A phenylalanine sits on one of the strands of the target, the UPF0102 protein LX64_01797, offering its flat, nonpolar ring to an approaching binder. Small hydrophobic and longer polar side chains share this sheet, and loops flank it. The starting design is a helical minibinder of 67 residues, modelled with its second and third helices across the site.

Target sequence: MALSGEIGKKGEQIARDYFLQHSHFHILHQNWRHARQEIDFIVQSQGTIIFIEVKTRSSDQFGYPEAAVDPRKQAHLQSAATAYLEKMDASPEAIRFDVIAIVLHTNESFELQHFVDAF

Starting binder sequence: MSKMLKAIIELAKKLLGEEYAEEAEAMAKFVYKVFLLGLETDDEEEIERDAKFYAEMIKKYLERKRQ

In silico complex, binder last:
């Protein structure tokens, strides 16, 4: 039986490997926290800083409640991104918000979709 | 099929057109499975708002995939 914390950690490992396999992405931070704000991944692609939400579900635990991506969560991610840029004194040419969605299968395979510019 | 999933499928097909219909439906089912399964609602305004959000996300995804 997989616990939800283990599912999330696997999803983040899969997302990290995804970014490392794509040489145009450079991971700036993983699990960035400041005050009550949290960002799963912050990556850079040329002059763009990309703020990433990772959502992971297990195929054998479908039906458990999980937060949807909704407008109130979008605003929280945007606020966290502002805090990050100010704290790091960053001046990117552009910012972008992406979602990585992952379904873990019981045979240790997975499905991954990268929704660019999701917000 | 849930009202939310039906709404996402119909709107994504409308936004993308007939040539994307099979991909739009498949992606809508994936999106529903990841983000929405277990969060049923009968609120028509919430369904319309959320279905629009997810259908637009699917549209951007499929259009970028073919570029």
């Amino acid at each position: 039986m997989a616990l939800s914390g283990e599912i999330g950690k696997k999803g983040e490992q899969i997302a990290r490997d995804y970014f490392l396999q794509h040489s145009h992405f450079h991971i700036l931070h993983q699990n960035w926290r400041h005050a009550r704000q949290e960002i799963d991944f912050i990556v850079q692609s040329q002059g763009t800083i990309i703020f990433i939400e990772v959502k992971t579900r297990s195929s054998d635990q479908f039906g458990y409640p999980e937060a949807a991506v909704d407008p109130r969560k979008q605003a929280h991610l945007q606020s966290a991104a502002t805090a990050y840029l100010e704290k790091m004194d960053a001046s990117p040419e552009a910012i972008r918000f992406d979602v990585i969605a992952i379904v873990l299968h019981t045979n240790e395979s997975f499905e991954l979709q990268h929704f660019v510019d999701a917000f | 099929m849930s009202k939310m999933l039906k709404a996402i499928i119909e709107l994504a097909k409308k936004l993308l057109g007939e040539e994307y219909a099979e991909e739009a439906e498949a992606m809508a089912k994936f999106v529903y499975k990841v983000f929405l399964l277990g969060l049923e609602t009968d609120d028509e305004e919430e369904i319309e708002r959320d279905a629009k959000f997810y259908a637009e996300m699917i549209k951007k995804y499929l259009e970028r995939k073919r570029q």

All structures and binding effects described here are computed, and only experiments could confirm them.

That phenylalanine is target Phe115, and binder Met27, Phe30, Val31, Met57 and Tyr61 gather around it. Binder Val34 and Phe35 lie further across the sheet, against target Lys55 and Ala101. Each candidate is made from, and compared with, the best design so far, called the parent.

## Candidate 1: position 35

Mutating binder phenylalanine 35 to leucine lowers predicted affinity. From helix 2, Phe35 reaches target Lys55, Val69, Val99 and Ala101, whereas leucine keeps only Lys55 and Val69. Binder Val34 also loses target Lys55, and binder Tyr61 loses target His114. The smaller side chain probably leaves this largely hydrophobic patch underfilled.

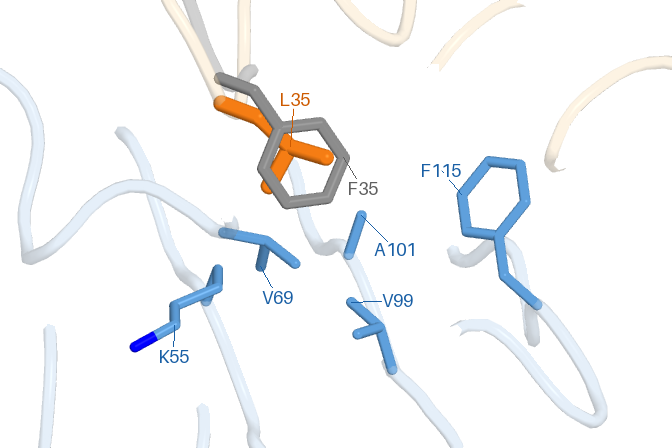
Binder phenylalanine 35 to leucine, with the old side chain in gray, the new one in orange, and target Lys55, Val69, Val99, Ala101 and Phe115 in blue. Throughout, dashed lines are the polar contacts of just the one model drawn; only those that persist from model to model count as bonds in the text.

## Candidate 2: positions 33 and 64

Changing lysine 33 to methionine and arginine 64 to proline is expected to reduce affinity. Lys33 only grazes target Arg57, and methionine instead settles against target Phe62. In helix 3, Arg64 rests on target Val116 and forms a salt bridge with Asp117, while proline makes no lasting contact. The binder also shifts on the target. Losing a charge pair and putting proline in a helix are plausible costs, but the two mutations cannot be judged separately.

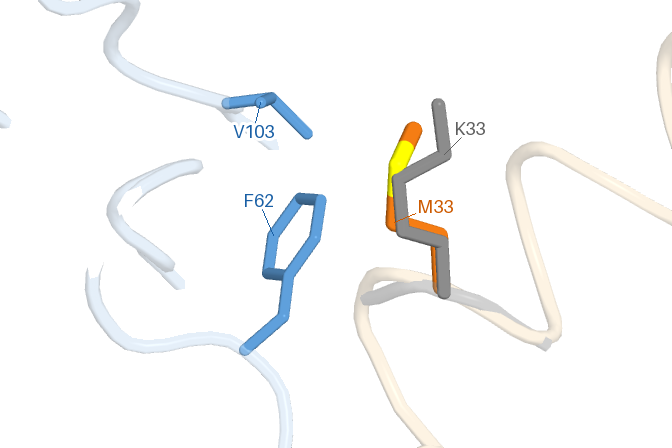
Binder lysine 33 to methionine, beside target Phe62 and Val103.

## Candidate 3: position 27

With methionine 27 changed to lysine, the design is less likely to bind, by the model. Met27 lies against target Gln113 and Phe115. The mutant cannot be placed reliably, so its contacts are unknown. Lysine is similarly long and flexible, but its charged tip may be costly to bury at this spot.

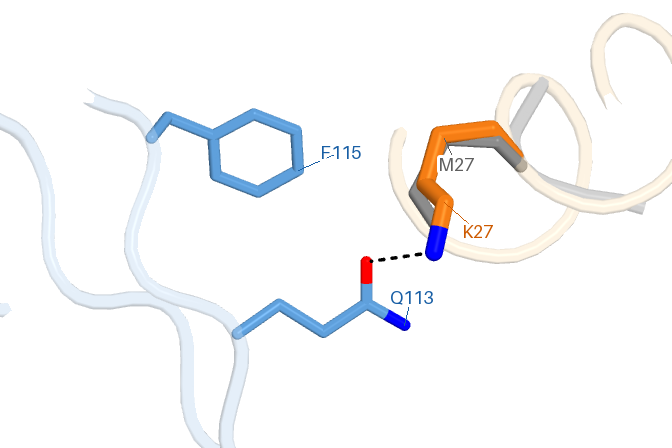
Binder methionine 27 to lysine, with target Gln113 and Phe115.

## Candidate 4: position 33

The mutation of lysine 33 to tyrosine is inferior by the score. Where lysine hardly meets the target, tyrosine leans on target Arg57 and Val103 and hydrogen bonds to the Ser58 backbone. Binder Leu39 also gains target Pro65. These additions do not explain the decline, a reminder that a busier interface need not be a better one.

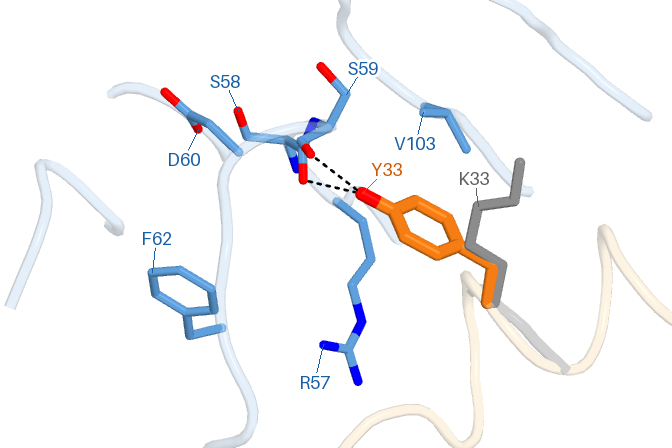
Binder lysine 33 to tyrosine, among target Arg57, Ser58, Ser59, Phe62 and Val103.

## Candidate 5: positions 36 and 37

Predicted affinity is higher after changing leucine 36 to valine and leucine 37 to glutamate. Position 36 stays marginal, brushing target Ala68 before and Arg57 after. In the loop following helix 2, Glu37 keeps the backbone hydrogen bond to target Arg57 but gives up leucine's contact with Phe62. Binder Lys33 now makes its own backbone hydrogen bond to target Arg57 and meets Ser59, while binder Phe30 and Tyr61 lose target Glu111 and His114, respectively.

The end of helix 2 may sit better, and a negative charge may suit the neighbourhood of Arg57, though neither mutation can take the credit alone. Both are carried forward.

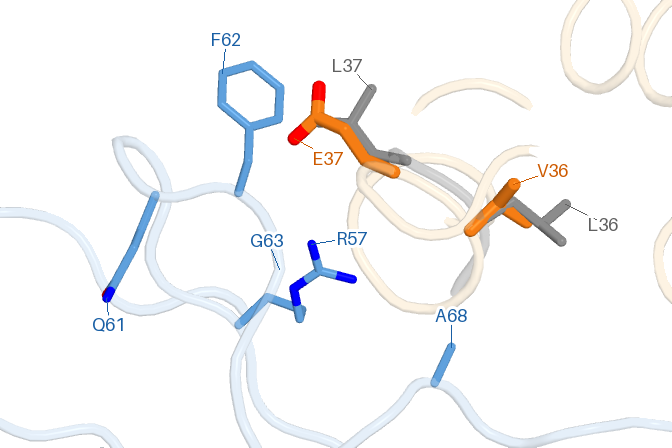
Binder leucine 36 to valine and leucine 37 to glutamate, near target Arg57, Phe62 and Ala68.

## Candidate 6: positions 30 and 35

Together, phenylalanine 30 to leucine and phenylalanine 35 to arginine are expected to reduce affinity sharply. In the parent, Phe30 covers target Ala101, Val103, Gln113 and Phe115, and Phe35 covers the adjoining patch around target Val99. No dependable arrangement emerges for the mutant. Shrinking one side chain and putting a charge on the other probably disrupts the nonpolar centre of the interface.

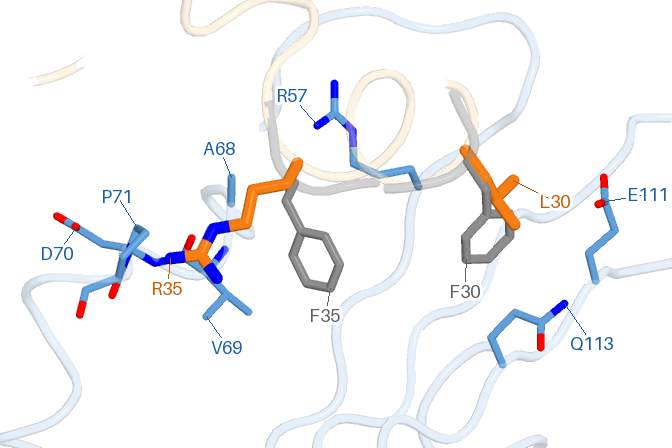
Binder phenylalanine 30 to leucine and phenylalanine 35 to arginine, laid onto the parent's pose, with target Arg57, Ala68, Val69, Glu111 and Gln113.

## Candidate 7: positions 34 and 49

Mutating valine 34 to glutamate and arginine 49 to glutamate makes binding far less likely, by the model. Val34 nestles against target Lys55, Arg57 and Ala101, with a backbone hydrogen bond to Arg57. Binder Arg49 lies near the similarly charged target Arg72. Both glutamates therefore look attractive on charge alone, yet the model finds no convincing placement. Burying a carboxylate at position 34 may cost more than nearby positive charges repay, although position 49 could also contribute.

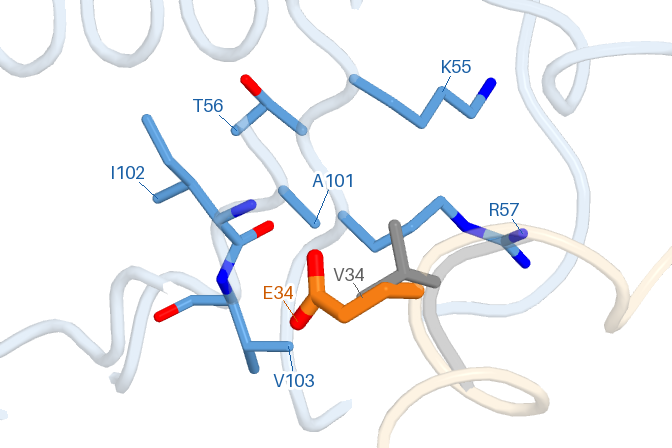
Binder valine 34 to glutamate, laid onto the parent's pose, with target Lys55, Arg57, Ala101 and Val103.

## Candidate 8: position 35

Phenylalanine 35 to leucine, made in the current parent, leaves predicted affinity about the same. Leucine again loses target Ala101, but this time it holds Val99 as well as Lys55 and Val69. Binder Lys33 slips off target Ser59. Keeping Val99 may be why the mutation is better tolerated than in candidate 1, which suggests that its effect depends on the surrounding sequence. The parent retains Phe35.

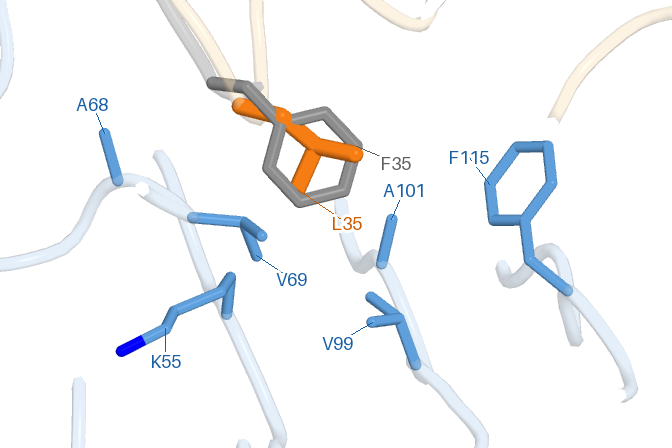
Binder phenylalanine 35 to leucine, facing target Lys55, Val69, Val99 and Ala101.

## Candidate 9: position 46

Changing glutamate 46 to arginine is expected to enhance affinity. Neither side chain at this helix 3 position makes a persistent contact with the target, and the only contact change is that binder Phe35 loses target Val69. The contacts do not account for the gain, which might arise from the binder's own structure or charge balance. Arg46 joins the parent.

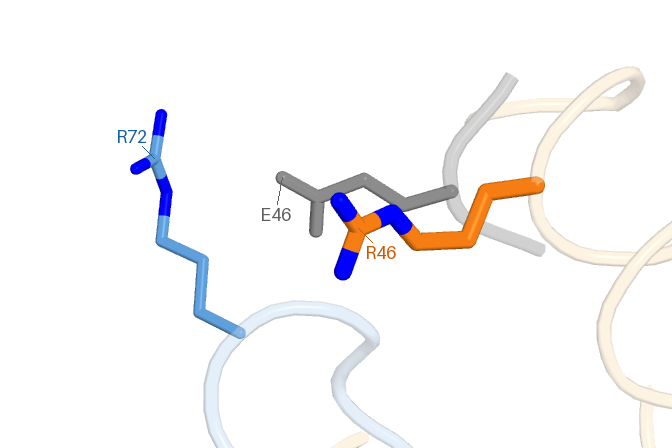
Binder glutamate 46 to arginine, with target Arg72.

## Candidate 10: position 33

The mutation of lysine 33 to phenylalanine gives lower predicted affinity. In this parent, Lys33 bonds through its backbone to target Arg57, hydrogen bonds to the Ser58 backbone and touches Ser59. Phenylalanine keeps the Arg57 bond and Ser59 contact and adds packing against Arg57 and Val103, but loses the Ser58 bond. Binder Met27 also loses target Gln113.

The missing bond may matter, but tyrosine bonds to Ser58 in candidate 4 and still falls behind. A reading that fits both is that this polar edge prefers a flexible, charged side chain to a bulky ring.

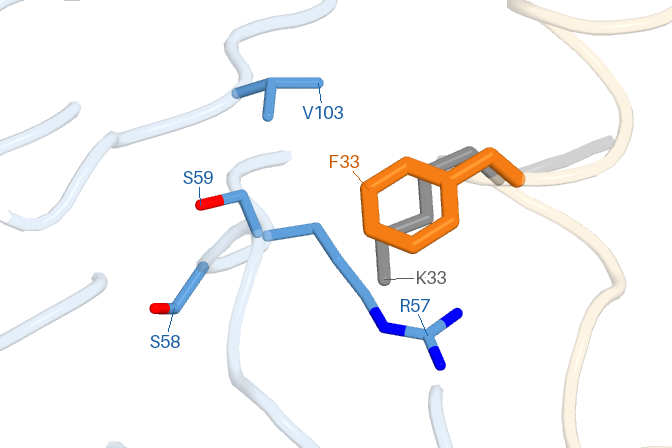
Binder lysine 33 to phenylalanine, beside target Arg57, Ser58, Ser59 and Val103.

## Candidate 11: position 30

On its own, phenylalanine 30 to leucine is far inferior by the score. The ring spans target Ala101, Val103, Gln113 and Phe115, while leucine reaches only Gln113. A new salt bridge from binder Lys60 to target Asp117 does not make up the difference. Hydrophobic character alone seems insufficient here, probably because the sheet needs a broad, flat partner. This mutation could also explain much of the loss in candidate 6.

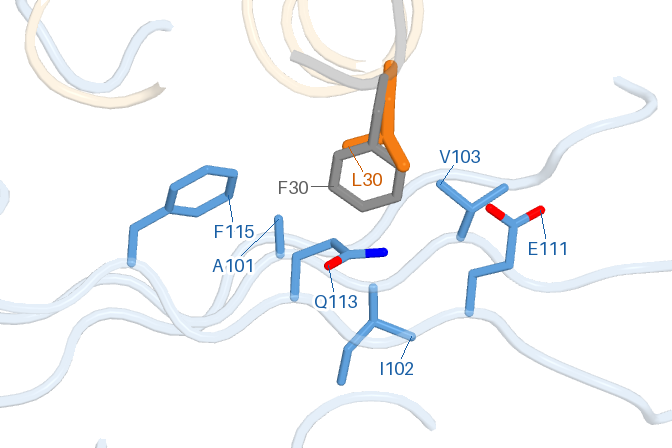
Binder phenylalanine 30 to leucine, over target Ala101, Val103, Gln113 and Phe115.

## Candidate 12: positions 33 and 37

Predicted affinity is much lower with lysine 33 changed to methionine and glutamate 37 to proline. Met33 lies against target Phe62 and Val103, and Pro37 against Arg57, but both positions lose their backbone bonds to Arg57, and the bond to target Ser58 goes too. Binder Phe35 trades target Ala68 for Val69, while binder Leu39 and Tyr54 lose target Pro65 and Val69, respectively.

Proline restricts the backbone and has no amide hydrogen, and methionine lacks lysine's amino group. Together they probably undo the polar attachment at this edge.

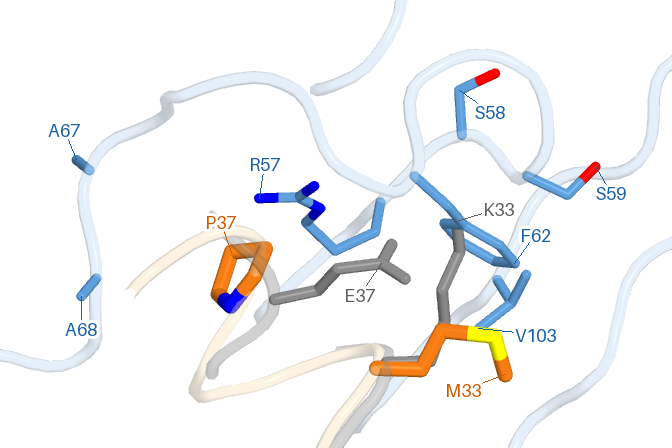
Binder lysine 33 to methionine and glutamate 37 to proline, near target Arg57, Ser58, Phe62 and Val103.

## Candidate 13: positions 33 and 37

Changing lysine 33 to asparagine and glutamate 37 to asparagine is expected to reduce affinity greatly. Asn37 preserves the backbone bond to target Arg57. The short Asn33, however, merely skims target Arg57 and Val103, without lysine's hydrogen bonds or its contact with Ser59. The visible losses are at position 33, but both mutations remove a charge and either could contribute.

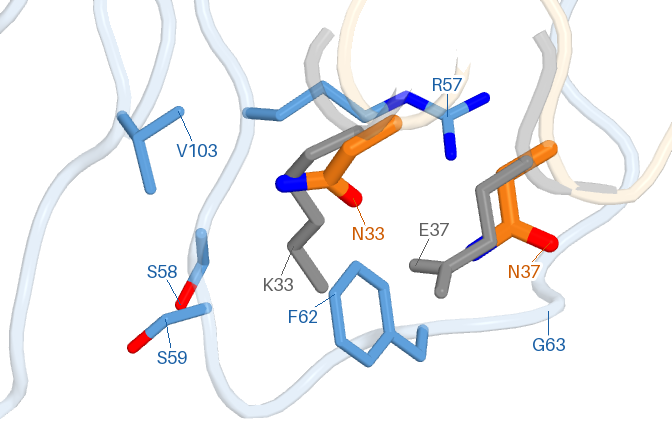
Binder lysine 33 to asparagine and glutamate 37 to asparagine, with target Arg57, Ser58, Ser59, Phe62 and Val103.

## Candidate 14: position 37

By the model, mutating glutamate 37 to histidine makes the design less likely to bind. The backbone bond to target Arg57 survives, and binder Lys33 moves from target Ser59 to Val103. The side chain thus appears to matter beyond its backbone bond. Glutamate may offer a general attraction to Arg57, although no salt bridge is modelled.

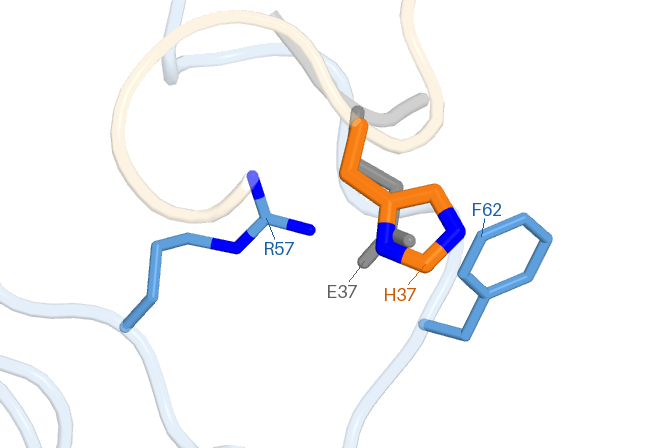
Binder glutamate 37 to histidine, beside target Arg57 and Phe62.

## Candidate 15: position 10

Glutamate 10 to lysine is about level with the parent by the score. Neither residue engages the target from this position in helix 1, which fits the indifference to a reversed charge. Binder Leu39 picks up target Glu66 without evident benefit, and the parent keeps Glu10.

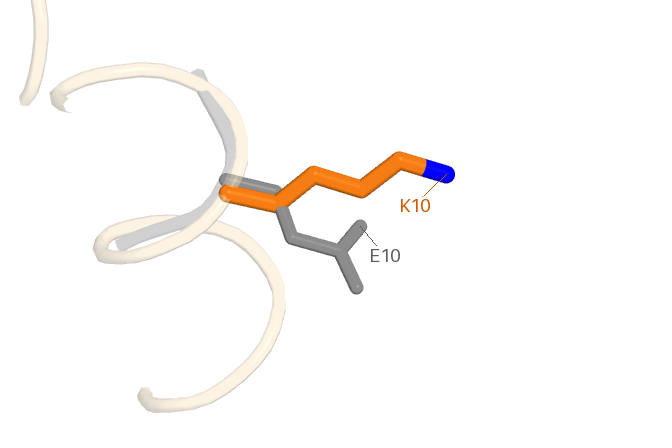
Binder glutamate 10 to lysine, with no target residue close enough to be drawn.

## Candidate 16: position 61

Mutating tyrosine 61 to asparagine raises predicted affinity. Tyr61, in helix 3, hydrogen bonds to target Gln113 and rests against both Gln113 and Phe115. Asparagine keeps only Phe115, and binder Lys65 now supplies a hydrogen bond to Gln113. Binder Phe35 gains target Phe115 and binder Glu37 gains target Phe62, while binder Met57 loses target Ala118. The smaller residue may let the helices settle more favourably, spreading the benefit across the interface. Asn61 is kept.

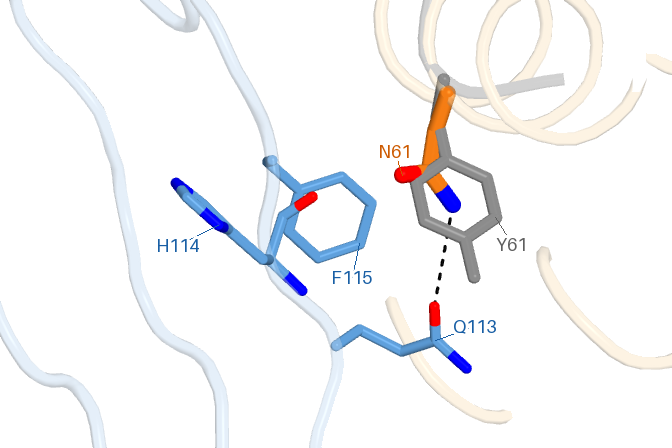
Binder tyrosine 61 to asparagine, with target Gln113, His114 and Phe115.

## The final design

Candidate 16 is the best design overall, with a confidently modelled interface and much higher predicted affinity than the start. It carries leucine 36 to valine, leucine 37 to glutamate, glutamate 46 to arginine and tyrosine 61 to asparagine.

Final binder sequence: MSKMLKAIIELAKKLLGEEYAEEAEAMAKFVYKVFVEGLETDDEERIERDAKFYAEMIKKNLERKRQ

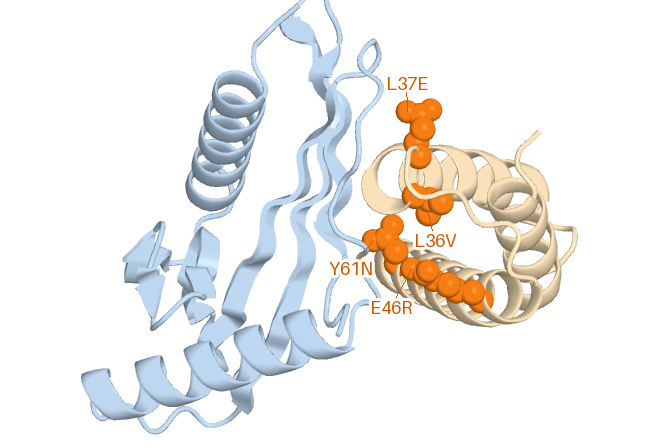
The final complex, with the target in pale blue, the binder in pale orange and the side chains that differ from the start as orange spheres.

## What this target wants from a binder

The predictions favor a nonpolar face over target Phe115, Ala101, Val99 and Val103. On the binder, the clearest preference is for phenylalanine at position 30. Phenylalanine is also the safer choice at 35, where leucine is tolerated in only one of two backgrounds. Met27, Val31, Val34 and Met57 complete this face, while Phe53 and Tyr54 cover target Val69.

Along target Arg57 to Ser59, the predictions favor backbone hydrogen bonds from binder positions 33 and 37, with a long, flexible lysine at 33 and glutamate at 37, accompanied by Val36. In helix 3 they prefer the small, polar asparagine to tyrosine at 61, with binder Lys60, Arg64 and Lys65 reaching target Asp117, Val116 and Gln113, respectively. They also favor arginine at 46, for reasons the contacts do not reveal.

The predictions argue against shrinking Phe30, against aromatic rings at 33, and against lysine at 27 or histidine at 37. Charges at 34 or 35 and prolines at 37 or 64 also look best avoided, although that evidence comes only from paired mutations.